# Fitting a helical minibinder to NosL

This site on NosL, a nitrous oxide reductase accessory protein from Pseudomonadota, posed a mixed chemical problem. Tyrosine, proline and leucine offered surfaces to bury, but nearby charges and loop backbones would need polar partners wherever a binder displaced water. All structures and binding outcomes below were predicted, and none was measured.

Target sequence: MSYVRLNRRATLGLLAAVALAPVHAAGQPGVAAPVVKVPKPAPMDLCPVCGMVVSKYPAWVATVLWKNGQTHHFDGAKDMFKFLHNLAKYAPRQKAEDMVTIAVTEYYNLDKVDARKAWYVIGSDVLGPMGHEFVPLATEADARDFLKDHKGRKIMRFADVTAQWPGKLDKGQFQ

Starting binder: QSDGEILAEFRRRMDEIYRDSPDPERDFEELRREFERAGASPKAKRVFRKMYRARYGLYRERYEEQ

Structure prediction before any mutation:
């Protein structure tokens, strides 16, 4: 994949110290969210937040993989964020530092990508199994296309999704 | 109906076929033919084919694992 090929450009990166911040749409500024490997949900695995059978919604699956090999699967990023913001409730014997991989399913190709590196569109006409969602995109370009094509309200990054945002989405609020 | 609205509708229907259809092979093929008749733009057709390939692929994986 493209992540390793950045070495050719990084080898010459010293001369790019003056490089302008990539502000152009044509000069796609971020690196794509890397494809990651996580276990698939078992046929009867339930989302720990809403109780739905996760394997029925493969286009929406999010996954937390823990150091001890345990997994949690979700039927969408919204419930993943609810979980991550309340580990005391949902995973009381786990600590945030013990997460090895957090994966989401990106909208177009259904690749499993690093949730921490993805783009999330809210307020679009694309609803998940539980209504309004953080729709994951693998690249900034995909997020911009999706925002335009689906009347999205906002592009967010993983770190932008504070504890209040999932509840706002449940209420149809996008500010 | 915009291209985005058409694509969202057909995406929902593909996900419903995967989840609920008693004959996903037939229903995916019928849906694909229906989309081609809908007169969507060339851009929307390229996006549809990408999304279709992904979802049909998920169905094939599940079928082959049984």
């Amino acid at each position: 994949m493209s992540y390793v090929r950045l070495n050719r450009r990084a080898t010459l990166g010293l001369l790019a110290a003056v490089a302008l911040a990539p502000v152009h749409a044509a000069g796609q500024p971020g690196v794509a969210a890397p494809v990651v490997k996580v276990p698939k949900p078992a046929p009867m695995d339930l989302c720990p937040v809403c109780g739905m059978v996760v394997s029925k919604y493969p286009a929406w699956v999010a996954t937390v993989l823990w150091k001890n090999g345990q997994t949690h699967h979700f039927d969408g990023a919204k419930d993943m964020f609810k979980f991550l913001h309340n580990l005391a409730k949902y995973a009381p014997r786990q600590k945030a530092e013990d997460m090895v991989t957090i994966a989401v399913t990106e909208y177009y190709n259904l690749d499993k990508v690093d949730a921490r590196k993805a783009w999330y569109v809210i307020g679009s006409d694309v609803l998940g199994p539980m209504g309004h969602e953080f729709v994951p995109l693998a690249t900034e370009a995909d997020a911009r296309d999706f925002l335009k094509d689906h009347k999205g309200r906002k592009i967010m990054r993983f770190a932008d999704v504070t504890a209040q945002w999932p509840g706002k989405l449940d209420k149809g609020q996008f500010q | 109906q915009s291209d985005g609205e058409i694509l969202a509708e057909f995406r929902r229907r593909m996900d419903e076929i995967y989840r609920d259809s008693p004959d996903p092979e037939r229903d995916f093929e019928e849906l694909r033919r229906e989309f081609e008749r809908a007169g969507a733009s060339p851009k929307a057709k390229r996006v549809f084919r990408k999304m279709y390939r992904a979802r049909y692929g998920l169905y094939r994986e599940r079928y082959e694992e049984q």

The 66-residue binder met NosL with helices 1 and 3. Each mutant was made from, and compared with, the best binder so far, called the baseline.

## 1. p.Tyr18Arg

Tyr18, in binder helix 1, rested against target Pro58. Replacing it with arginine was expected to weaken binding greatly. No reliable pose emerged, but a flexible, charged chain was plausibly a poor substitute for an aromatic ring against proline.

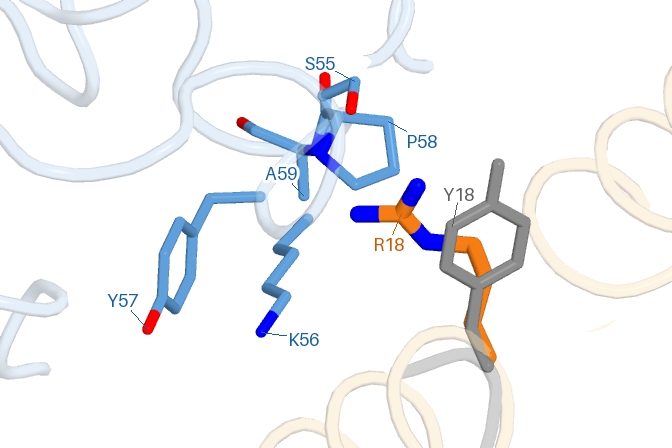
p.Tyr18Arg overlaid on the earlier pose, with the old side chain gray, the new one orange and target Ser55 through Ala59 blue. Only one of the repeated predictions is pictured each time, with dashes for its possible hydrogen bonds; the text follows the consensus of the predictions, so the two can differ.

## 2. p.Lys50Asp

Lys50, in helix 3, only grazed target Tyr108 and Asn109. Aspartate here was expected to lower affinity for the target sharply. In a different pose, it hydrogen-bonded to target Tyr107 and His150 but lay near Asp149, where repulsion may have added to the cost of losing lysine.

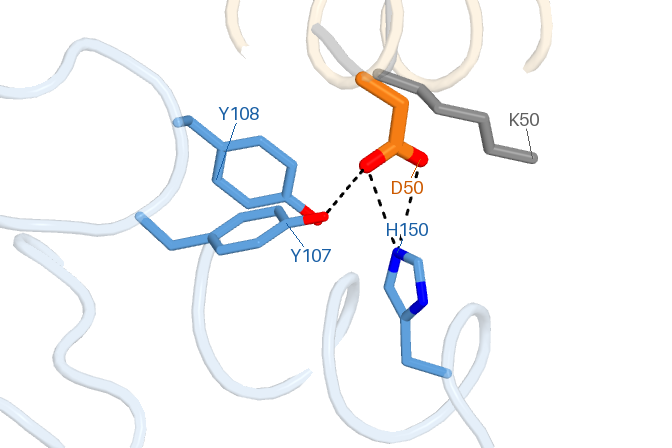
p.Lys50Asp near target Tyr107, Tyr108 and His150, with the old binder overlaid on the new pose.

## 3. p.Gly4Lys and p.Arg55Trp

The backbone of Gly4 (helix 1) hydrogen-bonded to target His150, while Arg55 (helix 3) leaned on target Leu110. Predicted affinity showed a large decline from the baseline. The lysine met target Asp149 and the tryptophan met Ala59 and Leu110, but binder Glu5 lost its salt bridge to target Lys151. Either mutation could have been responsible.

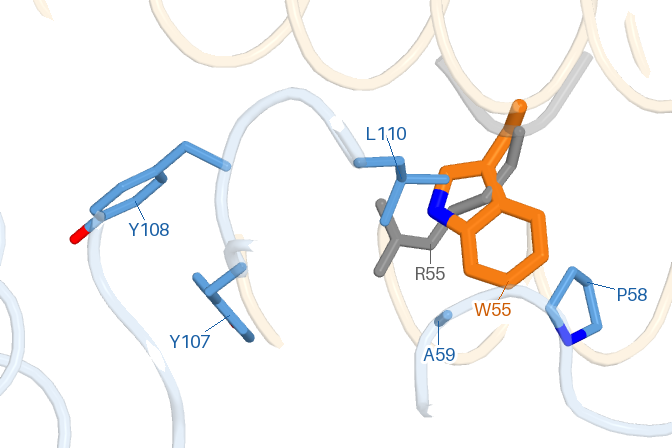
p.Arg55Trp among target Pro58, Ala59, Tyr107, Tyr108 and Leu110.

## 4. p.Ala8Gln

Ala8, in helix 1, scarcely reached target Asp125, Val126 and His150. Glutamine was expected to improve binding, and this mutant became the baseline. Gln8 hydrogen-bonded to the backbone of target Asp125 and lay against Val126. Reaching this loop apparently outweighed the lost contact between binder Met51 and target Tyr107.

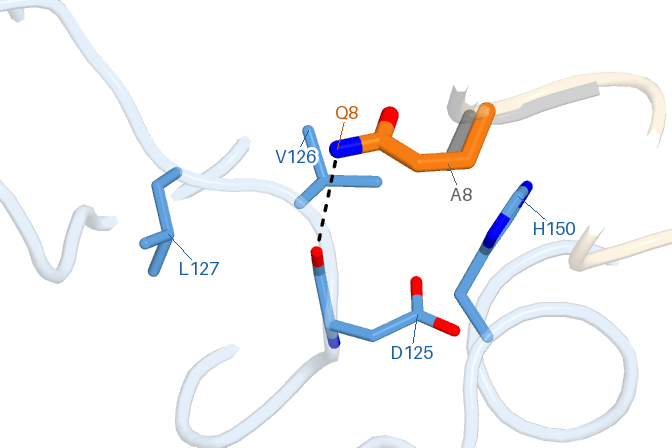
p.Ala8Gln beside target Asp125, Val126, Leu127 and His150.

## 5. p.Tyr18Thr and p.Arg55Ile

Binder Tyr18 and Arg55 touched target Pro58 and Leu110, respectively. These mutations were expected to lower affinity for NosL substantially. Both contacts survived, with threonine also bonding to the backbone of target Lys56 and isoleucine reaching target Ala59. However, binder Glu65 lost its salt bridge to target Lys40. The contacts did not clearly explain so large a decline.

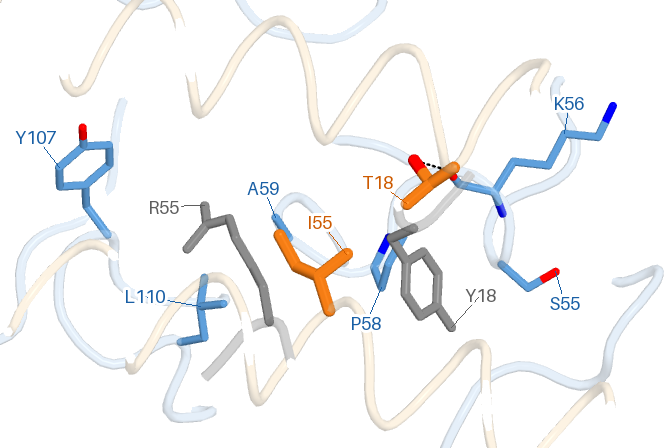
p.Tyr18Thr and p.Arg55Ile with target Lys56, Pro58, Ala59 and Leu110.

## 6. p.Gln8Asn and p.Arg62Leu

Binder Gln8 engaged target Val126 and the Asp125 backbone, whereas Arg62, in helix 3, had no steady target partner. The prediction was an improvement over the baseline, and both mutations were carried forward.

Asn8 hydrogen-bonded to both the backbone and side chain of target Asp125 and touched His150, while Leu62 made no lasting contact. Binder Arg11 gained a hydrogen bond to target Tyr107, binder Met51 regained contact with that tyrosine, and binder Lys43 formed a salt bridge with target Asp145. The shorter amide may have fitted the loop better, although neither mutation was tested alone.

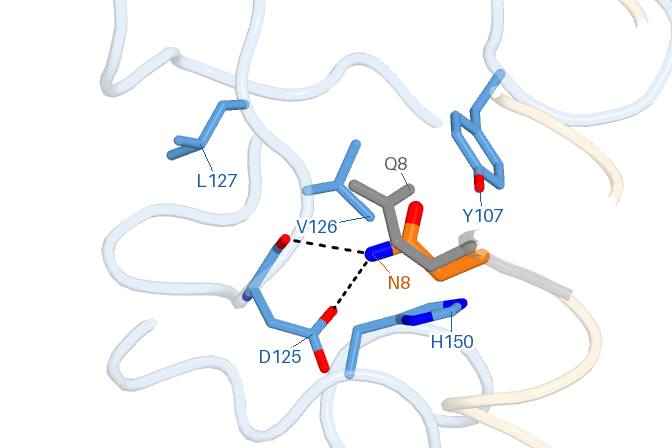
p.Gln8Asn with target Tyr107, Asp125, Val126, Leu127 and His150.

## 7. p.Lys50Leu and p.Leu58Phe

In helix 3, Lys50 now lay against target Asn109, and Leu58 against target Pro58 and Leu110. The pair was expected to weaken binding severely. Leu50 touched target Tyr108 and Asn109, but Phe58 found no steady contact. The ring may have fitted poorly where leucine had sat, though losing the lysine could also have mattered.

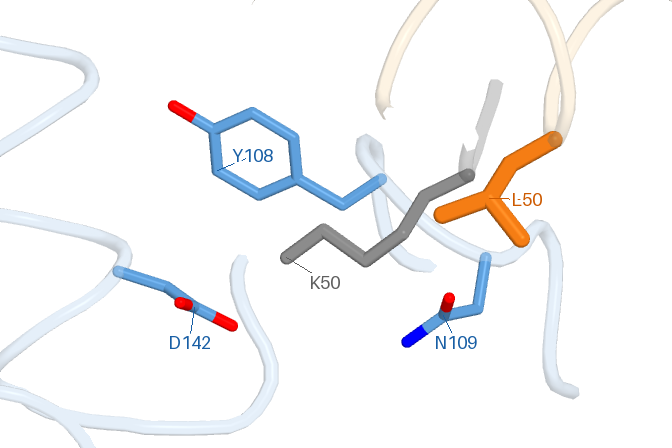
p.Lys50Leu near target Tyr108, Asn109 and Asp142.

## 8. p.Lys50Thr

This mutation changed only Lys50, the neighbour of target Asn109. Threonine in the binder was expected to lower affinity greatly. It met target Tyr108 in a shifted pose that lost the binder-to-target links from Asn8 to His150 and Lys43 to Asp145, along with the Arg11 hydrogen bond to Tyr107. Lysine's length or positive charge probably helped hold the binder in register.

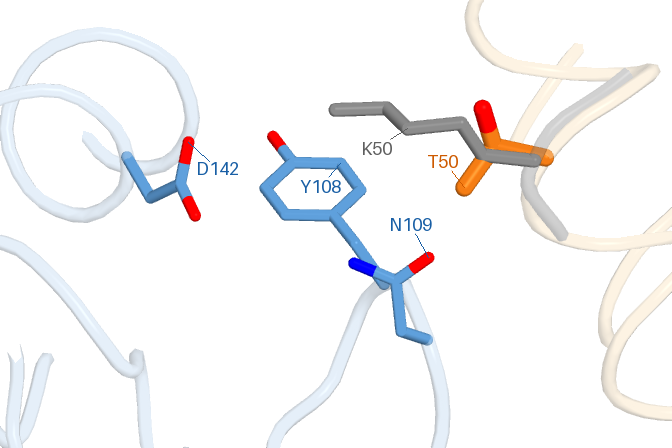
p.Lys50Thr near target Tyr108, Asn109 and Asp142.

## 9. p.Lys43Arg and p.Val47Ile

In helix 3, Lys43 paired with target Asp145 and Val47 touched target Tyr108. Predicted affinity showed little departure from the baseline, which was retained. Arg43 paired with target Asp149 instead, and Ile47 still met Tyr108. Conserving charge and branched hydrophobic character likely preserved both roles.

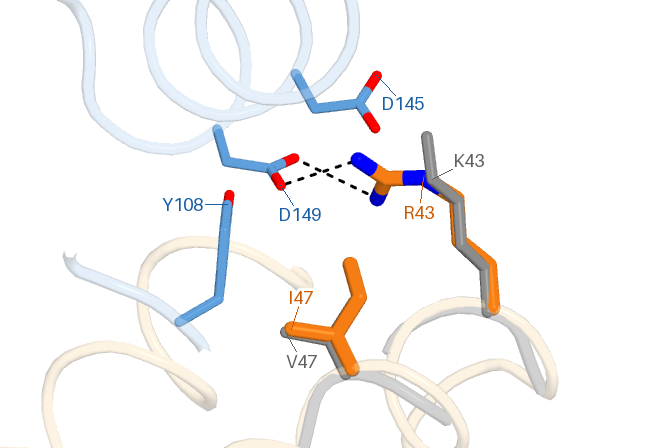
p.Lys43Arg and p.Val47Ile with target Tyr108, Asp145 and Asp149.

## 10. p.Asp15Met and p.Met51His

Asp15 (helix 1) brushed target Ala59, and Met51 (helix 3) nestled against target Tyr107 and Tyr108. The mutations were expected to weaken binding sharply. As the pose shifted, Met15 reached target Tyr57, while His51 bonded to the backbone of target Tyr107 and traded Tyr108 for Leu110. Binder Tyr18 left target Pro58, suggesting that the new contacts came at the expense of useful packing.

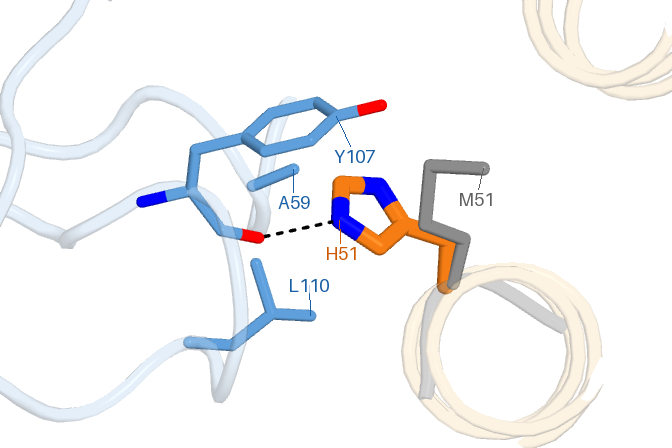
p.Met51His near target Ala59, Tyr107 and Leu110, with the old binder overlaid on the new pose.

## 11. p.Tyr18Ser and p.Arg55Tyr

Binder Tyr18 covered target Pro58, while Arg55 touched target Leu110 and, in this baseline, bonded to the Tyr107 backbone. The pair was expected to lower affinity for the target greatly. The pose moved, with Ser18 bonding to the backbone of target Lys56 and Tyr55 lying along target Tyr57, Pro58 and Ala59. A ring supplied from helix 3 apparently could not replace the original arrangement.

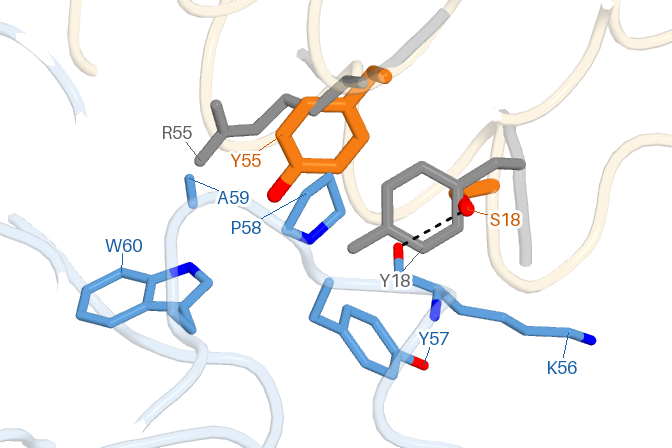
p.Tyr18Ser and p.Arg55Tyr beside target Lys56 through Trp60, with the old binder overlaid on the new pose.

## 12. p.Lys50Thr and p.Met51His

Binder Lys50 and Met51 together covered target Tyr107 through Asn109. Computed affinity showed a steep decline from the baseline. In a shifted pose, both new residues reached target Leu110, and histidine again bonded to the Tyr107 backbone. Threonine alone had already been costly, so histidine evidently offered no rescue.

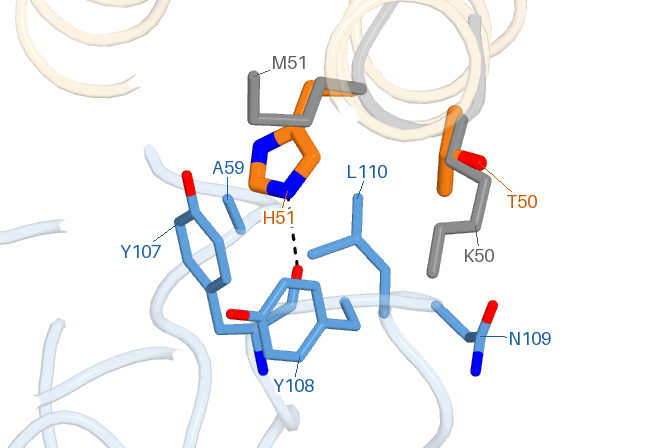
p.Lys50Thr and p.Met51His beside target Ala59 and Tyr107 through Leu110, with the old binder overlaid on the new pose.

## 13. p.Asn8Ala and p.Met51His

Binder Asn8 engaged target Asp125 and His150, and Met51 met target Tyr107 and Tyr108. Replacing both was expected to weaken binding substantially. The mutant could not be placed with confidence, so the loss of asparagine's hydrogen bonds remained only a possible cause.

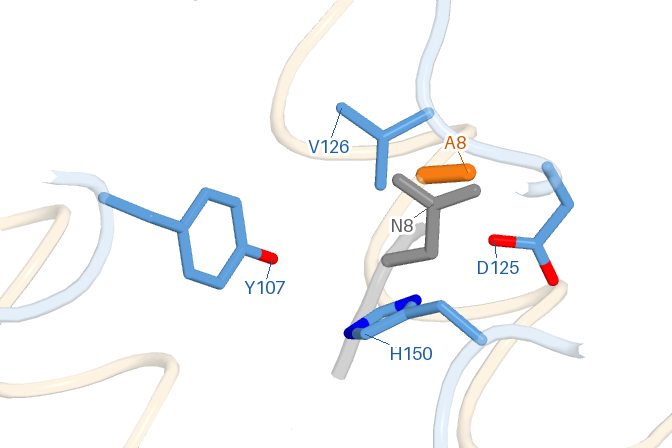
p.Asn8Ala with target Tyr107, Asp125, Val126 and His150.

## 14. p.Ala54Val and p.Arg55Glu

In helix 3, Ala54 sat against target Asn109 and Leu110, while Arg55 engaged Leu110 and the Tyr107 backbone. These mutations were expected to lower affinity sharply. Val54 kept only Leu110, and Glu55 hardly reached the target. Glutamate cannot donate a hydrogen bond as arginine does, which may have contributed, as may valine's extra bulk.

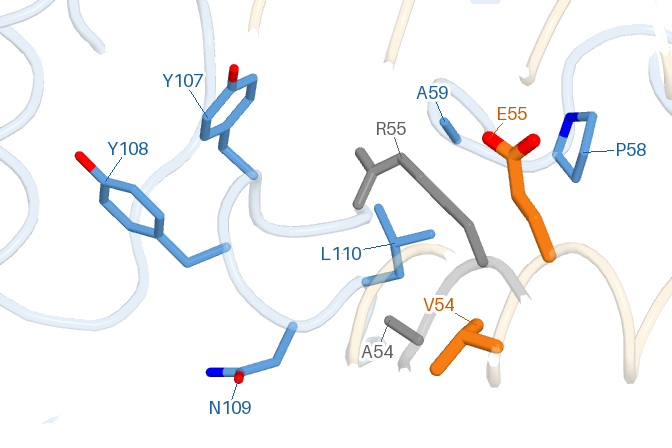
p.Ala54Val and p.Arg55Glu among target Pro58, Ala59 and Tyr107 through Leu110.

## 15. p.Asn8Ala and p.Arg55Tyr

Binder Asn8 hydrogen-bonded to target Asp125, and Arg55 to the backbone of target Tyr107. The prediction was a large decline from the baseline. Ala8 merely skimmed the surface, and Tyr55 rested on target Ala59 and Leu110. Removing polar anchors from both helices probably cost more than this packing returned.

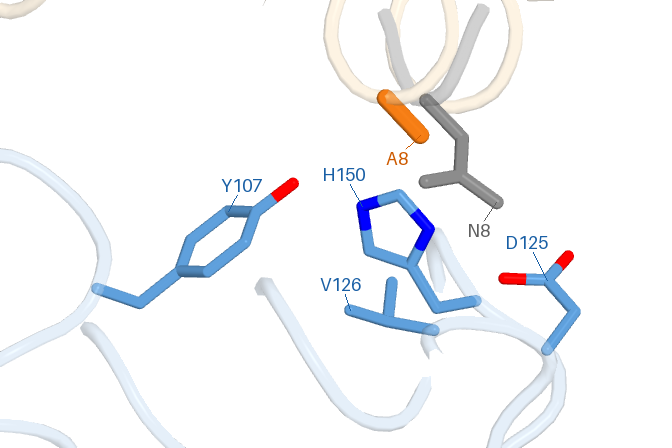
p.Asn8Ala beside target Tyr107, Asp125, Val126 and His150.

## What NosL asked of a binder

The best design was mutant 6, which differed from the start by p.Ala8Asn and p.Arg62Leu. It was predicted to bind far better than the starting binder, through a confidently modelled interface.

Final binder: QSDGEILNEFRRRMDEIYRDSPDPERDFEELRREFERAGASPKAKRVFRKMYRARYGLYRELYEEQ

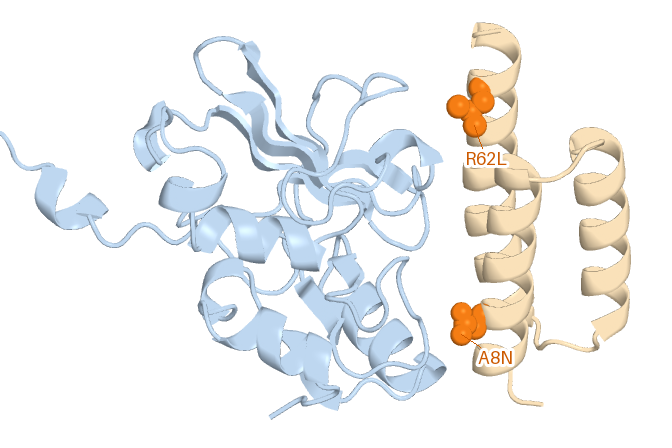
The final complex, with the target pale blue, the binder pale orange and the side chains from p.Ala8Asn and p.Arg62Leu as orange spheres.

On helix 1, the predictions favored an amide at position 8 for target Asp125, and tyrosine at 18 for target Pro58. On helix 3, they favored lysine at 50 beside target Asn109. Met51, Ala54, Arg55 and Leu58 supplied packing and a backbone hydrogen bond along target Tyr107 through Leu110, although these were only ever changed in double mutants. Binder position 43 appeared to accept lysine or arginine opposite the target's aspartates, and position 47 valine or isoleucine against target Tyr108.

Other binder residues held their places untested: Arg11 against target Tyr107, Glu5 opposite target Lys151, and Glu61 and Glu65 opposite target Lys40.

The predictions argued most directly against arginine at 18 and aspartate or threonine at 50, and more tentatively against histidine at 51 or replacing Arg55. Overall, they favored adding polar contacts at the target's Asp125 loop while keeping the existing pose.